User: The target is a rubrerythrin diiron-binding domain-containing protein from unclassified Candidatus Omnitrophota.

Target sequence: MISKERLLAGLNESIYIEEGMITLYANFAKALLKETRDIEEKTKDKIIKLLSGLYRDSTRHKESIESLIKDITKSAINEY

Starting nanobody, numbered sequentially along the chain: QVQLVETGGGLVQTGGSLRLSCKASGRTSDDYSYGWFRQAPGKERDFVAKILSIMNLTTYADSVKGRFTISRDNASNMVYLLMNNLKPEDTAVYYCAADERARFALPGPEYYDYWGQGTQVTVSS

A model of the two together, with the target as the first chain:
């Protein structure tokens, strides 16, 4: 059993982690595109494709957690 | 299938600005990359700018860097090219293109699956 406040705190921490990962993937892709050293353009595209998948997954996870936080916040239930 | 329609071309003085728009309709995705290309009379179709939708990654041809800005509005499926400080050398037919395979680092026109009809931009001296 967990209090509503503790549950919401944990879910908000999860959102913070997901936001950090989303930012990391986008920033890594930007840095890769600026790289002028011996990385082939085809290899850059492969890595960008992988980062796009990770970015999408983290975005969907964040949105699901946000929806759950909204539902819990509106609920009268105080123990979970 | 994706259909692309460009608008916003016209005649402008050297140093002027134009904004081109590209409406993408049909089956679109955040995974698509969109590009602007241009073709002057008697020349090959040259890369101008591209954007990968999902992470808003952009890249530009050296000749337009700092003057042109590509952007996308996912909600409206619009792709824009804001062209500032225009020069006579920018005179061309501008084409919007889409690549459903999300290739980004390879800027050649052979990597784009869908093309618009083009819009004329003329920069007078």
């Amino acid at each position: 059993m967990i209090s509503k406040e503790r549950l919401l705190a944990g879910l908000n921490e999860s959102i913070y982690i997901e936001e950090g990962m989303i930012t990391l993937y986008a920033n890594f892709a930007k840095a890769l595109l600026k790289e002028t050293r011996d990385i082939e353009e085809k290899t850059k595209d492969k890595i960008i494709k992988l980062l796009s998948g990770l970015y999408r997954d983290s975005t969907r996870h964040k949105e699901s957690i946000e929806s759950l936080i909204k539902d819990i916040t509106k609920s009268a239930i105080n123990e979970y | 299938q994706v259909q692309l329609v460009e608008t916003g071309g016209g005649l402008v003085q050297t140093g002027g600005s134009l904004r081109l728009s590209c409406k993408a309709s049909g089956r679109t995705s955040d995974d698509y990359s969109y590009g602007w290309f241009r073709q002057a009379p008697g020349k090959e179709r040259d890369f101008v700018a591209k954007i990968l939708s999902i992470m808003n990654l952009t890249t530009y041809a050296d000749s337009v860097k700092g003057r042109f800005t590509i952007s996308r509005d996912n909600a409206s499926n619009m792709v824009y090219l804001l062209m500032n400080n225009l020069k006579p050398e920018d005179t061309a037919v501008y084409y919007c293109a889409a690549d459903e395979r999300a290739r980004f680092a390879l800027p050649g026109p052979e990597y784009y699956d869908y093309w618009g009809q083009g819009t004329q931009v003329t920069v007078s001296s």

Reply: All the structures and binding outcomes here come from computation rather than measurement.

User: Up, down or flat: predicted binding after D30E+D31Y+I54D?

Reply: Down, with no reliable pose. In the starting nanobody, CDR1's D31 forms a salt bridge with target R56, which D30 only grazes, and CDR2's I54 rests against target S52, Y55 and R56. Losing the charge at 31 and putting one on a packing residue at 54 could both hurt. The start remains the running best.

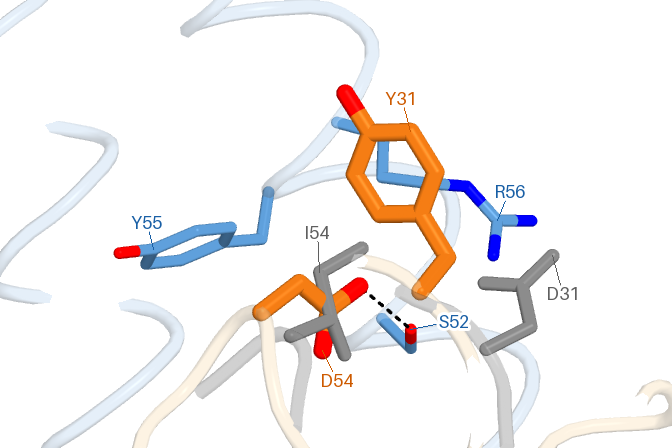
I54D and D31Y beside target S52, Y55 and R56, with old side chains gray, new ones orange and target residues blue. Throughout, dashed lines are the polar contacts of just the one model drawn; the description keeps to bonds found in a majority of the models.

User: Tag the D31Y+L57Y+A105H prediction as better, worse or a tie.

Reply: Much worse, and the model cannot place it confidently. Besides removing the salt bridge, it enlarges CDR2's L57, which lies against target A29, K30 and L33. It also puts a polar ring at CDR3's A105, which touches target E41 and hydrogen-bonds through its backbone to D45. Any of these could be responsible.

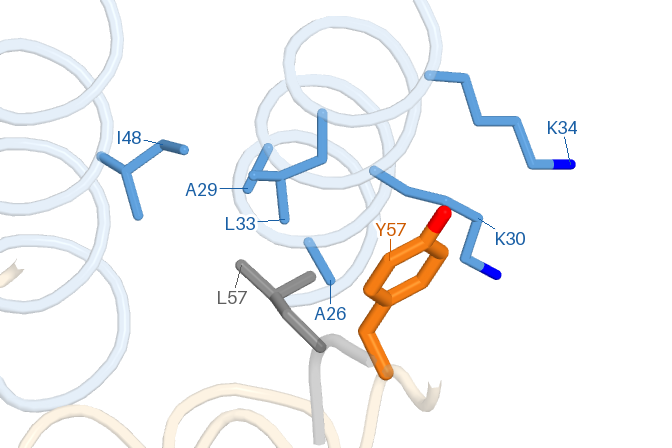
L57Y near target A29, K30 and L33.

User: Sort S29I+L52M+L57I+L106F by prediction: stronger binder, weaker binder or no change.

Reply: A far weaker binder, without a dependable pose. The binder's S29 and L52 are peripheral, so the established contacts at stake are L57 on target A29, K30 and L33, and CDR3's L106 on target E41. Every replacement is hydrophobic, which suggests that greasiness without the appropriate shape is insufficient.

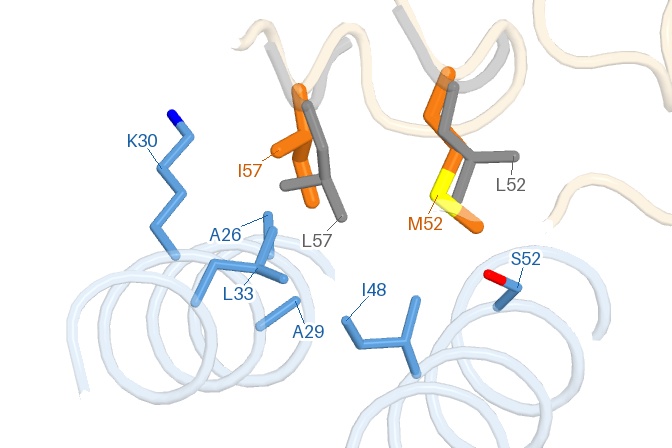
L57I and L52M with target A29, K30, L33, I48 and S52.

User: Is D30E+D31T+L57H expected to bind worse?

Reply: Yes, far worse, with its placement uncertain. Threonine cannot reproduce the salt bridge to target R56, and histidine brings polarity to the largely nonpolar patch under binder L57. Both are plausible costs, but the design does not separate them.

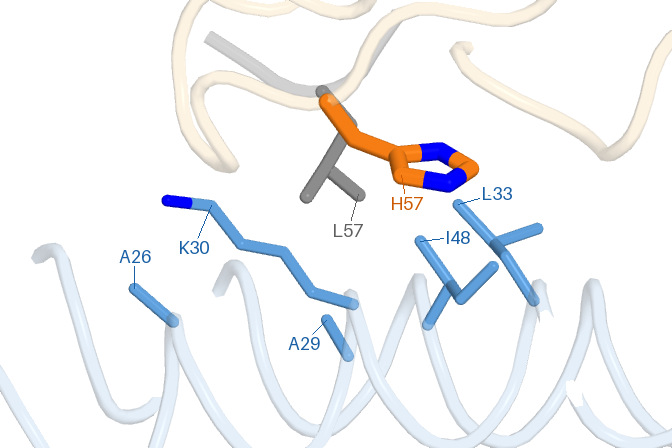
L57H near target A29, K30 and L33, with the variant overlaid on the earlier pose.

User: How does R101G+F104I+A105F fare against the running best in the predictions?

Reply: It fares better and becomes the running best. All these substitutions are in CDR3. Where alanine packed only against target E41, F105 also reaches L32, L33, K44, D45 and I48. I104 keeps the contact with target L33 and adds I48, and both positions retain their backbone hydrogen bonds to D45. Binder R103 now meets target D45, and L106 meets K42. Position 101 has no lasting contact either way.

The new ring probably helps by covering hydrophobic side chains and the carbon stems of charged ones, though its contribution is not isolated.

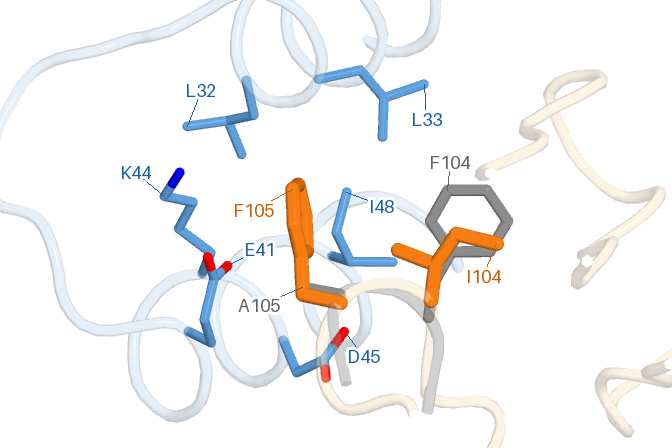
A105F and F104I among target L32, L33, E41, K44, D45 and I48.

User: Does D30Y+M55L+R103K send predicted binding up, down or nowhere?

Reply: Sharply down, and no convincing pose emerges. CDR2's M55 sits among target A26, A29, L51, S52 and Y55, R103 lies against target D45, and binder D30 has no stable contact. Leucine stays hydrophobic and lysine stays positive, so the old contacts offer no clear explanation.

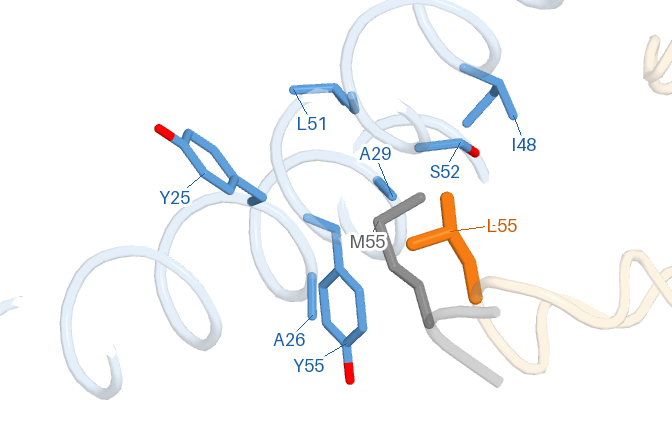
M55L near target A26, A29, L51, S52 and Y55, with the variant overlaid on the earlier pose.

User: Better, worse or a tie: what is the prediction for D30Y+M55L+P107K?

Reply: Better, making this the running best. Binder L55 gives up target A26 and gains I48, while keeping A29, L51, S52 and Y55, a mostly nonpolar setting that suits leucine. Y30 finds no stable partner, and CDR3's K107 just brushes target E41, where proline had no lasting contact.

The previous design also contains D30Y+M55L, so the difference lies in adding P107K and keeping R103. The contacts do not explain so wide a swing.

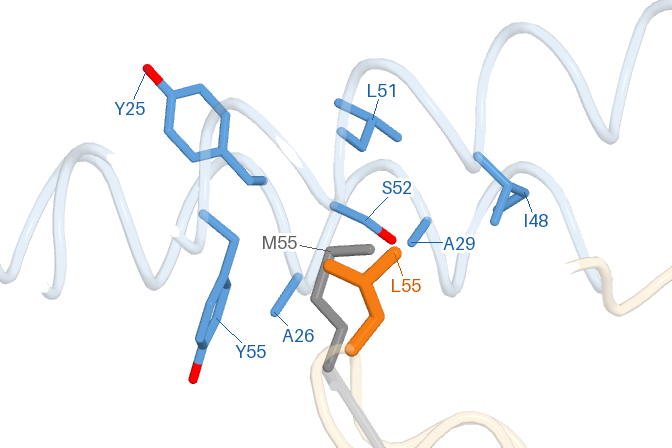
M55L with target A26, A29, I48, L51, S52 and Y55.

User: Which predicted bin takes L55K+R103M+I104F+L106E: stronger, weaker or unchanged?

Reply: Much weaker, with no trustworthy pose. Lysine brings a charge into the nonpolar site of binder L55. Glutamate replaces L106 beside the target's acidic E41 and D45, where repulsion is plausible. Position 103 also loses its positive charge near D45, and 104 returns to its bulkier starting residue. The blame cannot be apportioned.

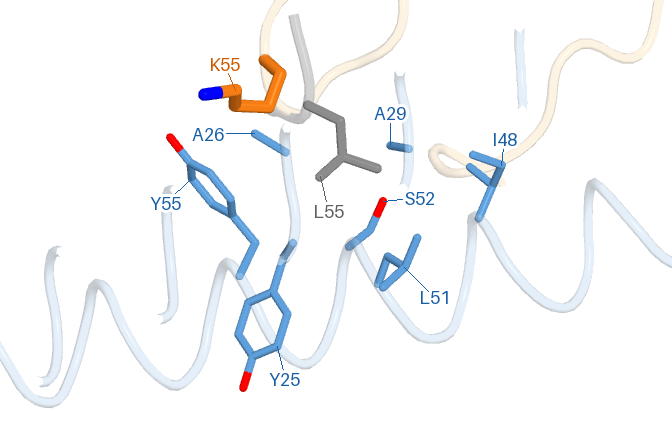
L55K near target A29, I48, L51, S52 and Y55, with the variant overlaid on the earlier pose.

User: Will L52V+L57I+R103K+F105Y bind worse, according to the model?

Reply: Yes, much worse, although most contacts survive. Y105 keeps most of phenylalanine's neighbors and now hydrogen-bonds to the backbone of target L32. I57 adds target I48, K103 stays on D45, and V52 remains marginal. Meanwhile, binder L55 loses target I48, and L106 loses E41. Burying a hydroxyl or shifting the packing may be costly, but these changes scarcely account for the size of the drop.

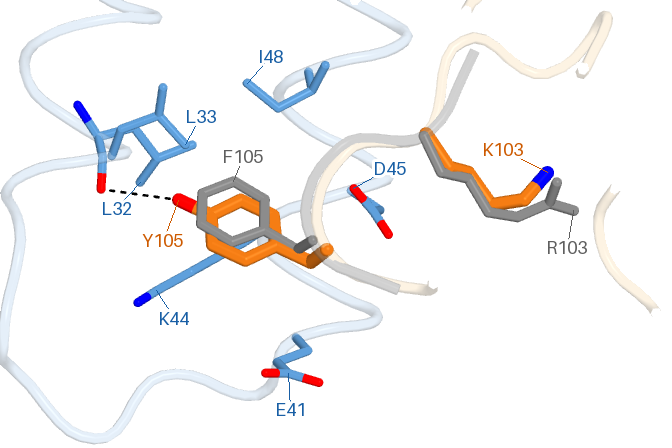
F105Y and R103K beside target L32, L33, E41, K44, D45 and I48.

User: How is L57Y+F105V+L106I expected to compare with the running best?

Reply: It fares far worse. V105 no longer reaches target L32, L33 or I48, and Y57 retains only L33. I106 stops packing against target D45, though the backbone hydrogen bonds persist. Even the untouched binder L55 loses target A29, I48 and L51. Hydrophobic packing thins across both CDR2 and CDR3, which likely explains the result.

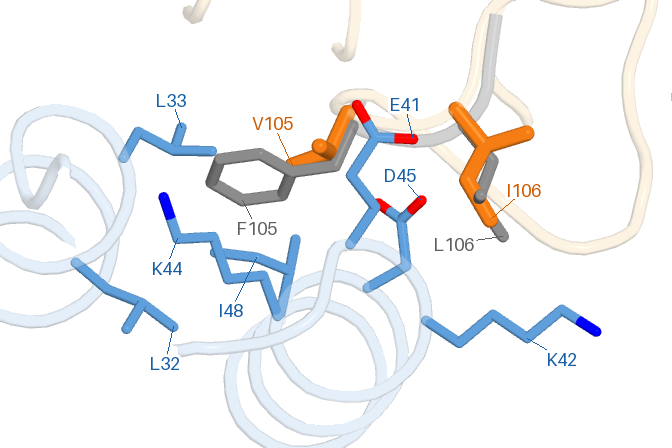
F105V and L106I with target L32, L33, E41, K42, K44, D45 and I48.

User: Up, down or flat for predicted binding with Y32T+N56M+A102G+R103K?

Reply: Up, so these substitutions join the running best. In CDR2, N56 only skimmed target K30, whereas M56 lies against target Y55, a natural pairing of methionine with an aromatic ring. K103 stays on target D45, G102 grazes I48 as alanine did, and CDR1's position 32 still has no stable contact.

Binder Y30 now settles against target S52, G53 and R56, while D31 loses its salt bridge to R56. The added packing may outweigh that loss. R103K, present in earlier unsuccessful designs, is evidently tolerated in this combination.

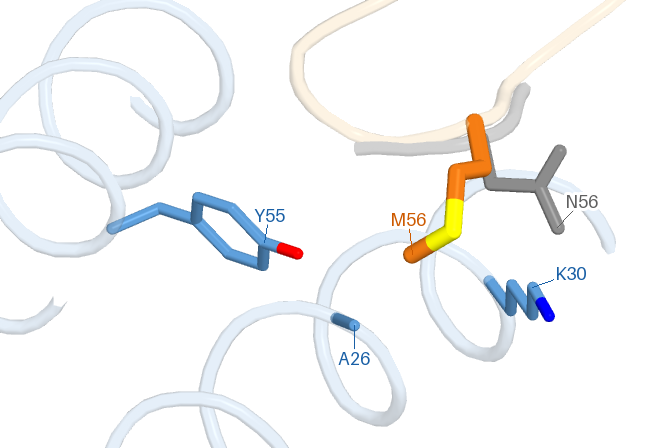
N56M near target A26, K30 and Y55.

User: How would you tag the L55E+E100N+F105Y prediction: better, worse or a tie?

Reply: Far worse, and its position on the target is unresolved. Glutamate puts a charge where binder L55 meets target A29, I48 and L51, and tyrosine adds a hydroxyl to the closely surrounded F105. CDR3's E100 has only a slight contact with target K49, so the other substitutions are likelier culprits.

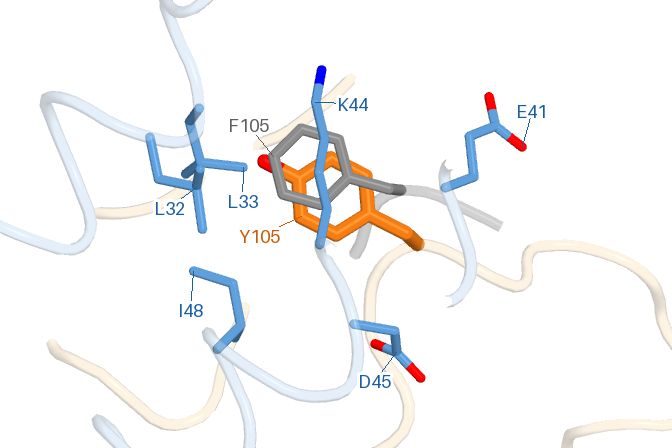
F105Y among target L32, L33, E41, K44, D45 and I48.

User: Sort Y30A+L55R+L57I+I104R: predicted stronger, weaker or unchanged?

Reply: Far weaker, again lacking a reliable pose. Alanine removes the ring covering target S52, G53 and R56, and isoleucine reshapes binder 57. Arginines replace L55 and I104, which both lean on target I48. Burying such large charged groups would probably be expensive.

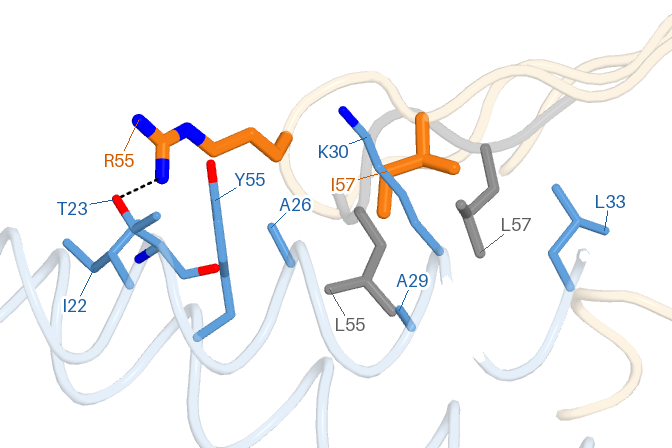
L55R and L57I near target A26, A29, K30, L33 and Y55.

User: Is Y30W+L55N+I104L predicted to bind worse?

Reply: Yes, much worse, and in a different pose. Binder N55 leaves its site and merely grazes target T23 and N27. L104 leaves target L33, I48 and D45 to occupy much of that vacated site, against A26, A29, L51, S52 and Y55. W30 moves to target I22 and T59. That another leucine takes over suggests this patch prefers a hydrophobic occupant.

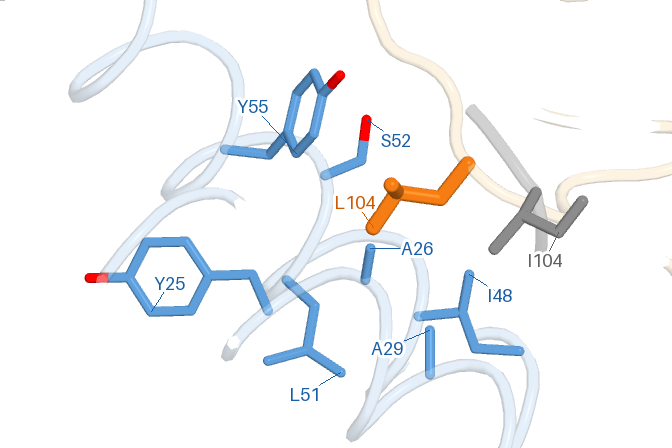
I104L near target A26, A29, L51, S52 and Y55, with the old binder overlaid on the new pose.

User: Briefly, how does D31T+I54V+I104K fare in the model?

Reply: It fares much worse, with no confident placement. In the running best, binder D31 forms a salt bridge with target K49, which threonine cannot make. Valine shortens I54 against target S52 and Y55, and lysine introduces a charge against target L33 and I48. Each could contribute.

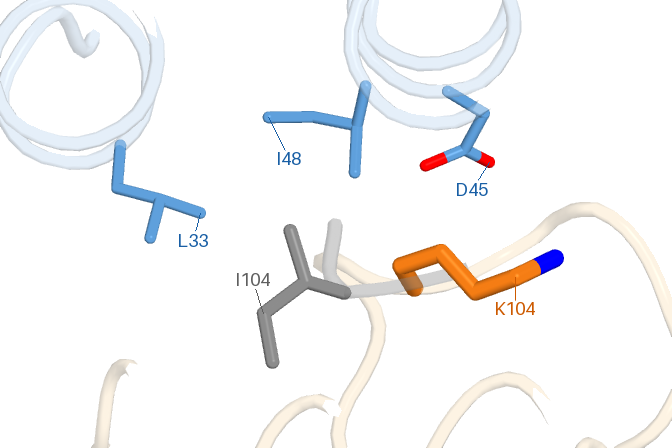
I104K beside target L33, D45 and I48.

User: Is predicted binding up, down or flat after I104F+F105G+L106A?

Reply: Down by a wide margin. G105 keeps only its backbone hydrogen bond to target D45, and A106 has no stable contact. F104 still touches target L33 and I48 but loses its own bond to D45. Binder L55 loses target A29 and I48, while I54 gains R56 and L57 gains I48. Those gains apparently cannot replace the stripped CDR3 side chains.

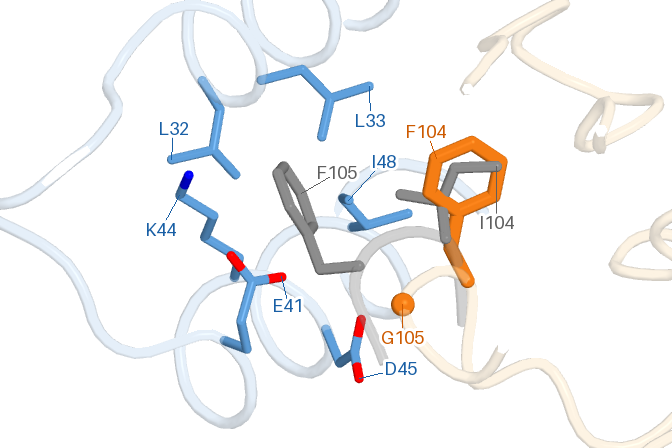
F105G and I104F with target L32, L33, E41, K44, D45 and I48.

User: Which design is best overall, and what does this target want?

Reply: The best combines R101G+F104I+A105F, D30Y+M55L+P107K and Y32T+N56M+A102G+R103K. It is predicted to bind far better than the start, with a confidently modelled interface.

Final sequence: QVQLVETGGGLVQTGGSLRLSCKASGRTSYDTSYGWFRQAPGKERDFVAKILSILMLTTYADSVKGRFTISRDNASNMVYLLMNNLKPEDTAVYYCAADEGGKIFLKGPEYYDYWGQGTQVTVSS

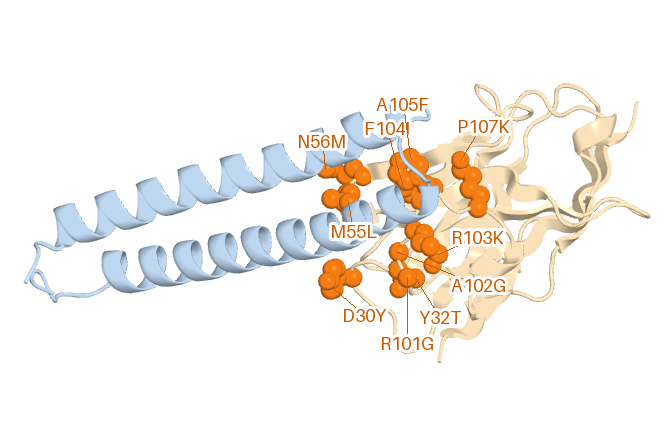
The final complex, with the target pale blue, the binder pale orange and side chains that differ from the start as orange spheres.

The predictions favor hydrophobic coverage of the target's helical surface from both CDR2 and CDR3. In CDR3, that means an aromatic F105 reaching target L32, L33 and I48, flanked by aliphatic I104 and L106, all with backbone hydrogen bonds to target D45. Position 103 accepts arginine or lysine beside that acid, depending on context.

In CDR2, they favor leucine or methionine at 55, against target A29, L51 and Y55, and leucine at 57, against A29, K30 and L33. Binder I54 and M56 add nonpolar contact with target Y55. In CDR1, Y30 covers target S52, G53 and R56, and an acidic D31 pairs with a nearby basic residue.

The predictions disfavor designs with charged or polar residues at binder 55, charges at 104, a smaller residue or tyrosine at 105, or replacements for D31 or L57. Since substitutions always come in groups, these preferences are inferred from combinations.